# Nanobody substitutions against an ArnR1-like protein

The target is an ArnR1-like winged helix-turn-helix domain-containing protein from Sulfolobaceae.

Target sequence: MKFSAVNELHVVWGIALLDKKVRVSLDKIIALLTALNDKGDLPLSESRKIVGDKTSHPVIIRVLERLKVIERYKKGKSHYIKLTELGKKVIAAYHELDKSIFE

Starting nanobody, numbered sequentially along the chain: DVQLVESGGGLVQPGGSLRLSCAASGRTFSTFIMGWFRQAPGKEREFVVAIFVPVDTNDAVSLEGRFTISRDNAKNTVYLQINSLRPEDTAVYYCASLTVRSRGYLDLPESYDYWGQGTLVTVSS

Structure prediction before any mutation:
């Protein structure tokens, strides 16, 4: 099996979904990460409501999982997502920089 | 205000590996995301991958397949390791950065504030 050939730019999950002209909105990423930071975890269905767009939601989840910013786990019958330690650092850094005077 | 310099490109045989570097300097403290794009001859510049730039640690993020992306925050440098290179990977690879105040889309070149001049990767058959 040629694992690497299949998973290159067109099949790295974020890039493969770009072939379908699905944009990856920074605002929606930040909203989701902020909600996860505030609540600890979320059911996958609730994360869809935060993104607000059924087309981009699965793309955003895959991108964040591939970048190791979130992880998925099963809790009872439902799938949940939560921030990884890297994800906590990312959203903390975002809010710290957002408060600061830049330049 | 931010200068980005790519390095590590070159001529390689199929199946080989390269590690590309993107070193950032200048007013880098507002950088939130660093991304890689590439442009093959006659093609549009296309998104490859992006990474969040946390403020205090070096982290490696392995993507599925042939790419591994990592950061050295002390050096303000992002690395892109490309394994199992193919002729189709031949392109100029560009590094770009987004600030925390940027609005837009991770995958659109127009959303990025600063760009390097590119490093050429040639994979010969």
């Amino acid at each position: 099996m040629k694992f690497s050939a299949v998973n290159e730019l067109h099949v790295v999950w974020g890039i493969a979904l770009l072939d379908k002209k699905v944009r990856v909105s920074l605002d929606k990423i930040i909203a989701l990460l902020t909600a996860l930071n505030d609540k600890g975890d979320l059911p996958l269905s609730e994360s869809r409501k935060i993104v607000g767009d059924k087309t981009s939601h699965p793309v955003i989840i895959r991108v964040l999982e591939r970048l190791k910013v979130i992880e998925r786990y099963k809790k009872g019958k439902s799938h949940y997502i939560k921030l990884t330690e890297l994800g906590k650092k990312v959203i903390a850094a975002y809010h710290e920089l957002d408060k600061s005077i830049f330049e | 205000d931010v200068q980005l310099v790519e390095s590590g490109g070159g001529l390689v045989q199929p199946g080989g590996s390269l590690r590309l570097s993107c070193a950032a300097s200048g007013r880098t403290f507002s950088t939130f995301i660093m991304g890689w794009f590439r442009q093959a001859p006659g093609k549009e510049r296309e998104f490859v991958v992006a990474i969040f730039v946390p403020v205090d640690t070096n982290d490696a993020v392995s993507l599925e397949g042939r790419f591994t992306i990592s950061r050295d925050n002390a050096k303000n440098t992002v690395y892109l390791q490309i394994n199992s290179l193919r002729p189709e990977d031949t392109a100029v690879y560009y590094c770009a950065s987004l600030t925390v105040r940027s609005r837009g889309y991770l995958d659109l070149p127009e959303s990025y504030d600063y760009w390097g001049q590119g490093t050429l990767v040639t994979v010969s058959s």

All structures and binding effects described here are computational predictions, not laboratory measurements.

## F29S/D107N

Once F29S/D107N is introduced, the nanobody is predicted to bind more tightly. In CDR3, Asn107 gives up the aspartate's salt bridge to target Arg23, keeps the hydrogen bond to the Val24 backbone and adds one to the Val22 backbone. A neutral amide plausibly suits this loop's exposed main chain. CDR1 position 29 only grazes target Leu97 before and after, but the pose shifts and neither substitution can be credited alone. This mutant becomes the running best.

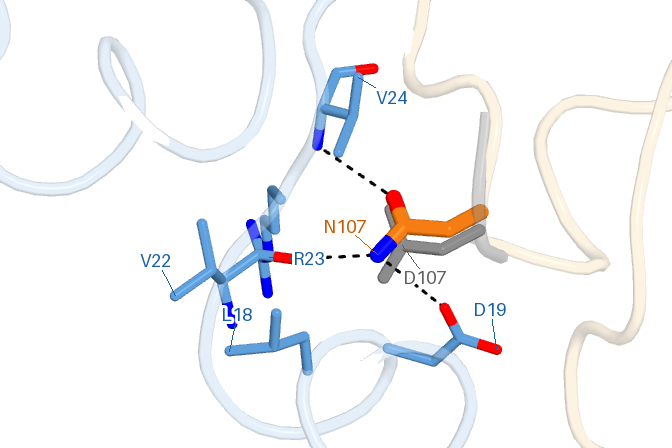
D107N beside target Val22, Arg23 and Val24, with the old side chain gray, the new one orange and target residues blue. Dashes in these pictures mark polar contacts in a single prediction; the text goes by what most predictions agree on, which may be fewer bonds.

## P54V

With P54V, the model stabilizes the complex. CDR2 Pro54 merely brushes target Lys89 and Ala93, whereas valine sits against Val90, probably a better hydrophobic fit to that helix. As the pose adjusts, binder Glu64 gains a salt bridge to target Arg66, and binder Val100 leaves target Asp98. Val54 is carried forward.

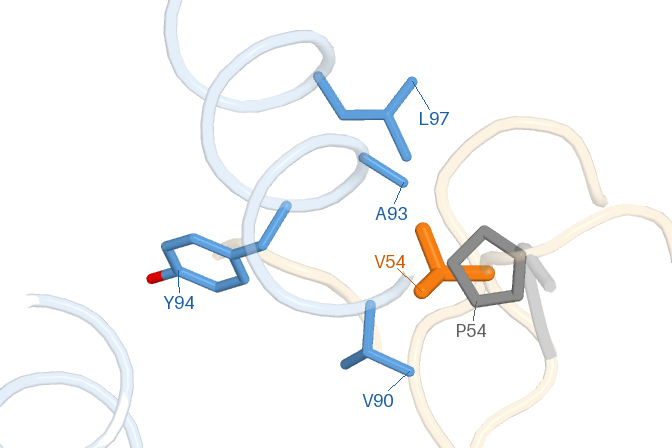
P54V with target Val90, Ala93, Tyr94 and Leu97.

## V100L

With V100L, the binder appears in the model to bind less tightly. In CDR3, leucine retains valine's packing on target Tyr94 and Leu97, but a backbone hydrogen bond to Tyr94 disappears and binder Phe32 loses target Val90. The longer side chain may nudge the binder off this helix. Val100 stays.

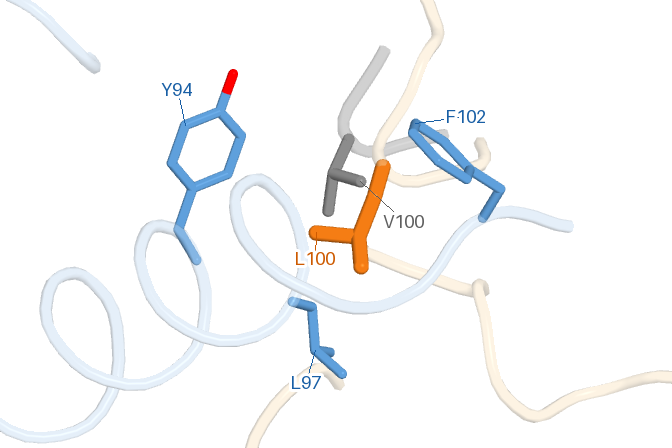
V100L with target Tyr94, Leu97 and Phe102.

## I51M

When you put I51M into the binder, predicted affinity rises. Both side chains at this CDR2 position make only marginal contact with target Leu67, so the contacts do not explain the gain, although the pose does move. Met51 joins the running best.

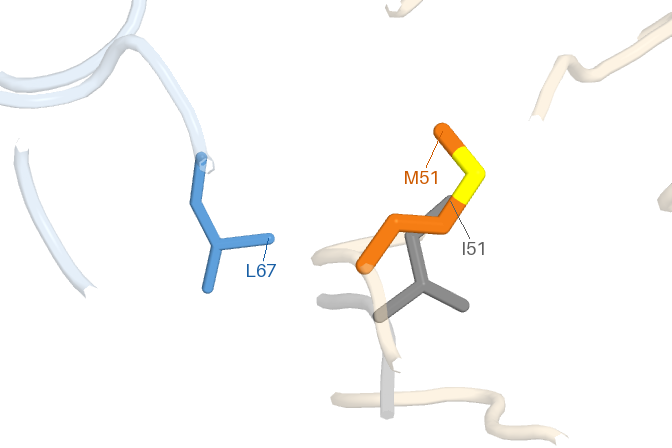
I51M near target Leu67.

## F52N/V100L

Predicted binding after F52N/V100L is much weaker, and the model cannot place the binder reliably. In the running best, CDR2 Phe52 rests on target Leu67, Val69 and Val90, while binder Val100 meets target Tyr94, Leu97 and Ile101. V100L alone was unfavorable, and a polar asparagine on a hydrophobic patch probably compounds the loss. Neither is kept.

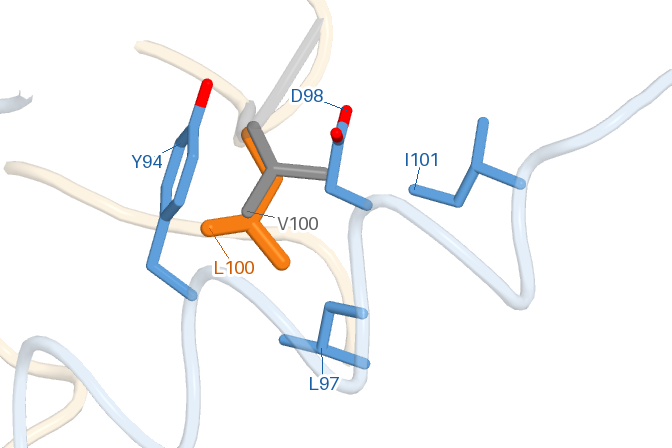
V100L laid onto the earlier design's pose, with target Tyr94, Leu97, Asp98 and Ile101.

## L98Y

The computed verdict on L98Y is strongly detrimental. CDR3 Leu98 lies against target Leu26, as does tyrosine, but binder Val54 loses target Val90. The rigid ring may fit less well and disturb packing elsewhere. Leu98 is retained.

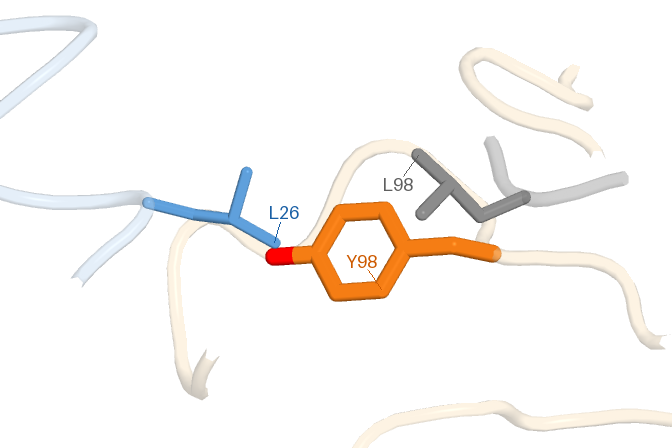
L98Y beside target Leu26.

## A50M

Once A50M is introduced, the nanobody becomes a weaker binder in the prediction. Methionine at this CDR2 position packs against target Leu67, which alanine scarcely reaches. However, the binder moves, separating its Val54 from target Ala93 and its Leu98 from target Leu26. The new contact seems to cost more than it brings, and Ala50 stays.

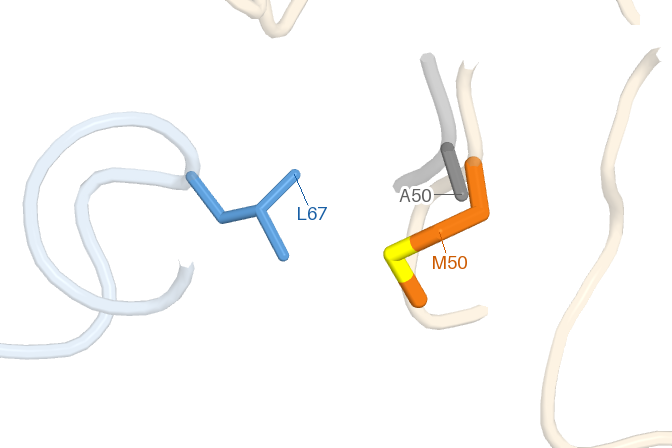
A50M beside target Leu67.

## F52S

Modeling F52S greatly destabilizes the complex, leaving no dependable pose. Serine is too small and polar to replace the binder's phenylalanine ring against target Leu67, Val69 and Val90. This single substitution points to Phe52 as a hydrophobic anchor, and the running best keeps it.

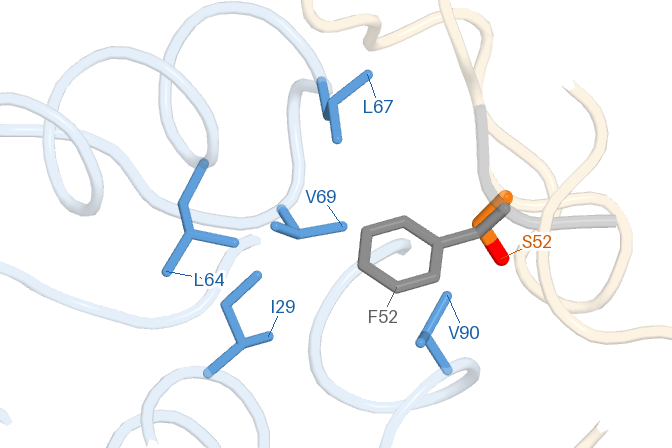
F52S laid onto the earlier design's pose, with target Ile29, Leu64, Leu67, Val69 and Val90.

## Y105D

With Y105D, the modeled binder appears to hold the target far less tightly. CDR3 Tyr105 lies along target Arg23, Val24 and Ser25. Aspartate forms a salt bridge with Arg23 but loses Ser25, and in the altered pose framework Phe47 leaves target Leu18. A charge pair seems a poor exchange for the ring's broad surface, so Tyr105 remains.

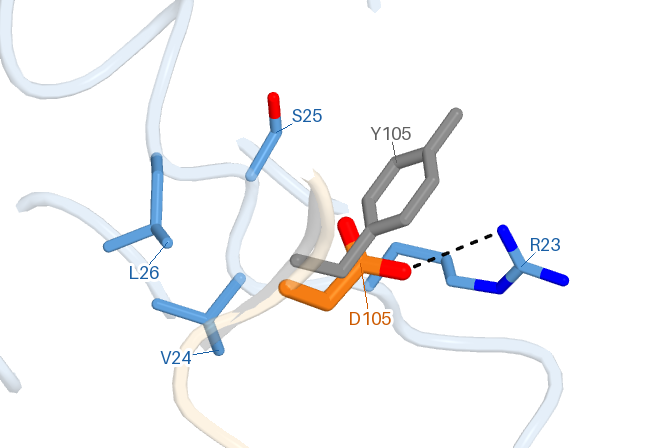
Y105D with target Arg23, Val24, Ser25 and Leu26.

## N107K

Put N107K into the binder and expected affinity falls sharply. In the running best, Asn107 packs on target Leu18 and Val24 and hydrogen-bonds to the Val22 and Val24 backbone. Lysine only skims target Asp19 and Val22, and binder Phe47 loses target Leu18 as the pose changes. The long side chain apparently cannot reproduce the compact amide's geometry. Asn107 stays.

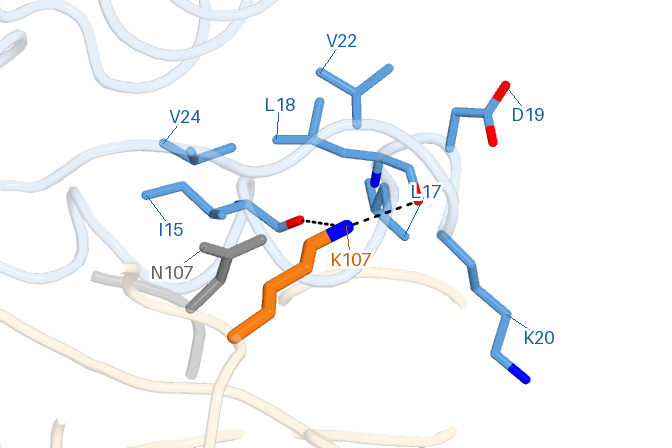
N107K with target Leu18, Asp19, Val22, Val24 and their neighbors.

## L98W

Binding after L98W is predicted to be weaker. Tryptophan keeps the contact with target Leu26, and binder Ile33, Phe52 and Glu64 gain contacts with target Leu26, Leu64 and His10, respectively. These additions leave the decline unexplained. Tryptophan costs less than the smaller tyrosine, so bulk alone is not the problem. Leu98 is kept.

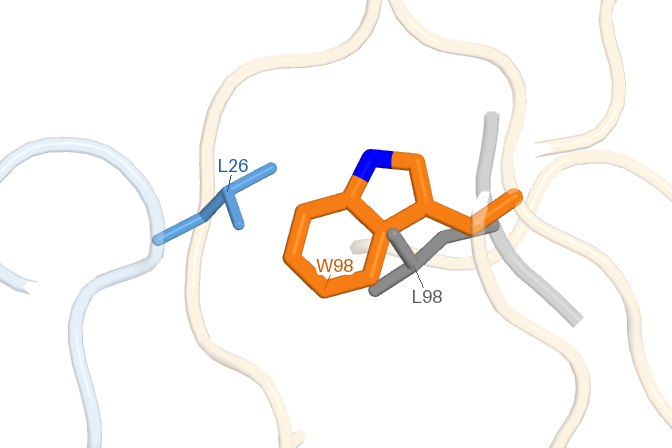
L98W beside target Leu26.

## L106V

The prediction for L106V is severely detrimental. Valine preserves the main-chain hydrogen bond between this CDR3 position and target Val24 but loses leucine's packing on Val24 and Leu26, probably for lack of reach. New contacts from binder Phe32 to target Leu26 and binder Glu64 to target Val11 do not compensate. Leu106 stays.

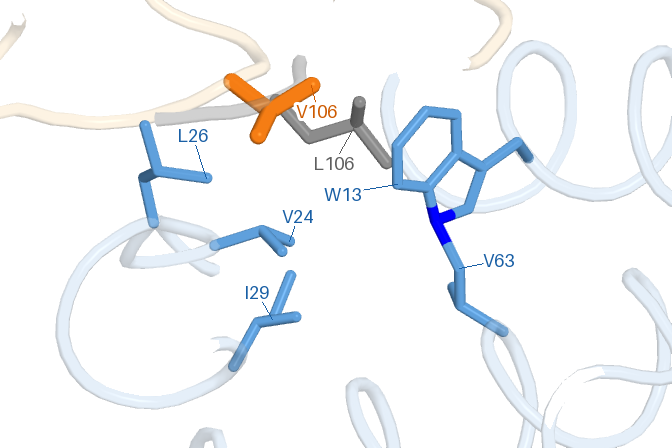
L106V with target Trp13, Val24, Leu26, Ile29 and Val63.

## F52L/G104A

Once F52L/G104A is introduced, the nanobody is predicted to be a much weaker binder. Leu52 hardly reaches target Leu67, Val69 and Val90. In CDR3, Ala104 keeps glycine's main-chain hydrogen bond to target Leu26 and adds packing there. The pose shifts, and binder Val54 and Arg101 lose target Val90 and Ile101, despite gains elsewhere. The smaller anchor is a plausible cause, but the substitutions are not separated. Both are dropped.

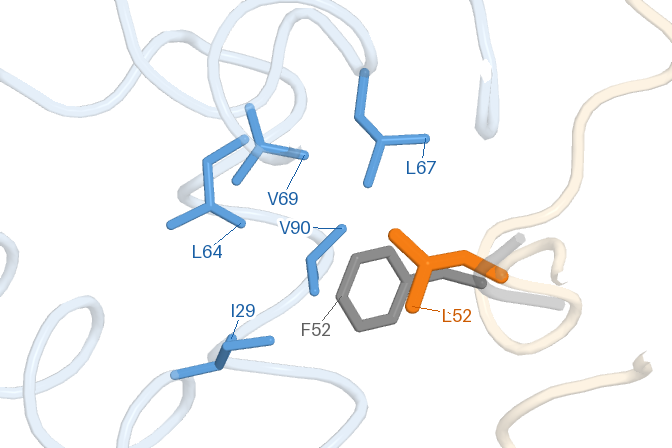
F52L with target Ile29, Leu64, Leu67, Val69 and Val90.

## S30N

When S30N is modeled, the stability of the complex is essentially unchanged. CDR1 Ser30 touches target Ile101, while asparagine only grazes Leu97, and binder Val100 also loses Ile101 as the pose moves. Contact with this end of the target helix may therefore matter little. The running best keeps Ser30.

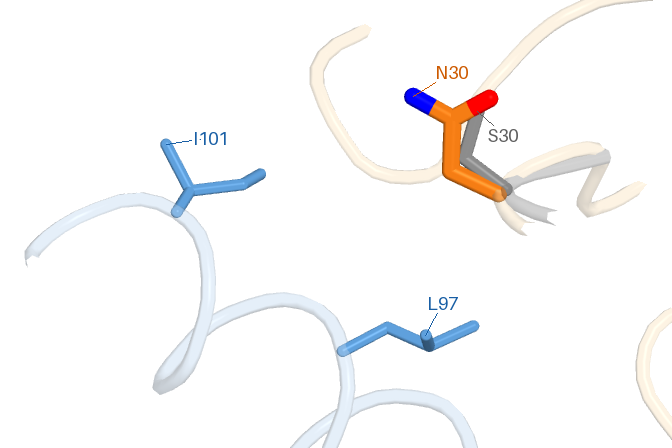
S30N near target Leu97 and Ile101.

## F32V/Y105I

With F32V/Y105I, the binder appears in the prediction to bind far less tightly. CDR1 Phe32 spans target Ile30, Val90 and Tyr94, of which valine reaches only Tyr94. Ile105 retains tyrosine's partners. The repositioned binder gains contacts with target Asp27 and Asp98, but its Phe47 and Leu98 lose target Leu18 and Leu26. Removing either ring could be responsible, and neither substitution is kept.

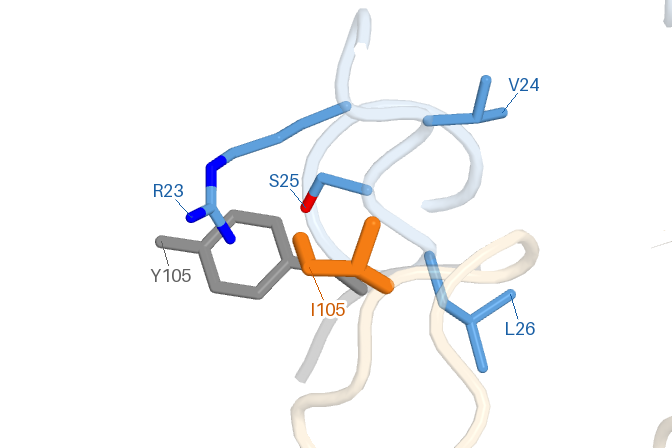
Y105I with target Arg23, Val24, Ser25 and Leu26.

## V100Y/G104W

When you put V100Y/G104W into the binder, computed affinity drops steeply. Tyr100 keeps valine's partners and adds packing and a hydrogen bond with target Asp98. Trp104 retains the main-chain bond to target Leu26 and packs against it. No lost contact explains the result, though the pose shifts and the large rings may strain CDR3. Both are discarded.

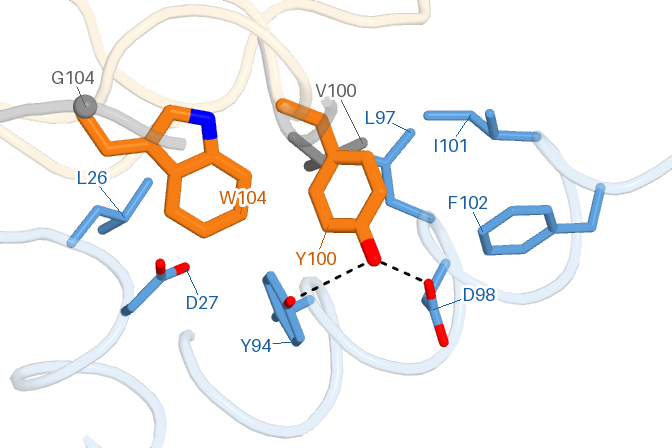
V100Y/G104W with target Leu26, Asp27, Tyr94, Leu97, Asp98 and Ile101.

## L98D

Modeled binding after L98D is much weaker. Aspartate all but loses contact with target Leu26, although binder Ile33 now packs there. A short, charged side chain is probably ill suited to this hydrophobic spot. Leu98 stays.

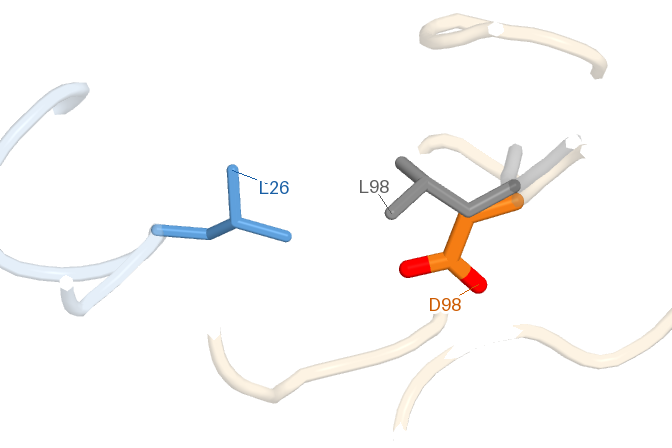
L98D beside target Leu26.

## The best design

The overall best carries F29S/I51M/P54V/D107N. It is predicted to bind far better than the starting nanobody, with a confidently modeled interface.

Final sequence: DVQLVESGGGLVQPGGSLRLSCAASGRTSSTFIMGWFRQAPGKEREFVVAMFVVVDTNDAVSLEGRFTISRDNAKNTVYLQINSLRPEDTAVYYCASLTVRSRGYLNLPESYDYWGQGTLVTVSS

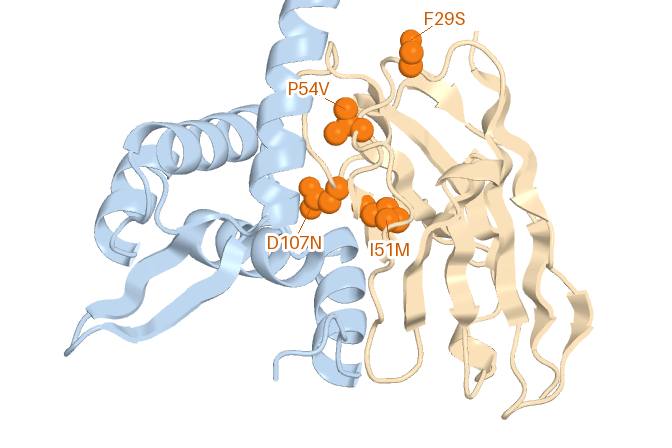
The whole final complex, with the target pale blue, the binder pale orange and side chains that differ from the start as orange spheres.

## What this target wants

The predictions favor hydrophobic coverage around target Val90. Binder Phe52 bridges it to Leu67 and Val69, and Phe32 bridges it to Ile30 and Tyr94. The case for a large ring is strongest at position 52, since position 32 was changed only in a pair. Along the same target helix, the model prefers valine to proline at binder position 54, and valine to leucine at 100. Met51 is also favored, for reasons the contacts do not reveal.

The target stretch from Val22 to Leu26 appears to want main-chain hydrogen bonds backed by close packing. Binder Gly104 and Leu106 pair with its backbone, Tyr105 offers a broad ring, and Asn107 supplies a short, neutral amide. Leucines at binder positions 98 and 106 cover target Leu26 and outperform every replacement tried.

The predictions argue against small polar residues at binder position 52, a shorter side chain at 106, aspartate at 98 or 105, and lysine at 107. Added bulk at 50, 98 or 100 is also disfavored, and both mutants that replace Gly104 fare poorly, though neither isolates it. Extra contacts, even a salt bridge, do not by themselves improve predicted binding, especially when existing hydrophobic packing is lost in exchange.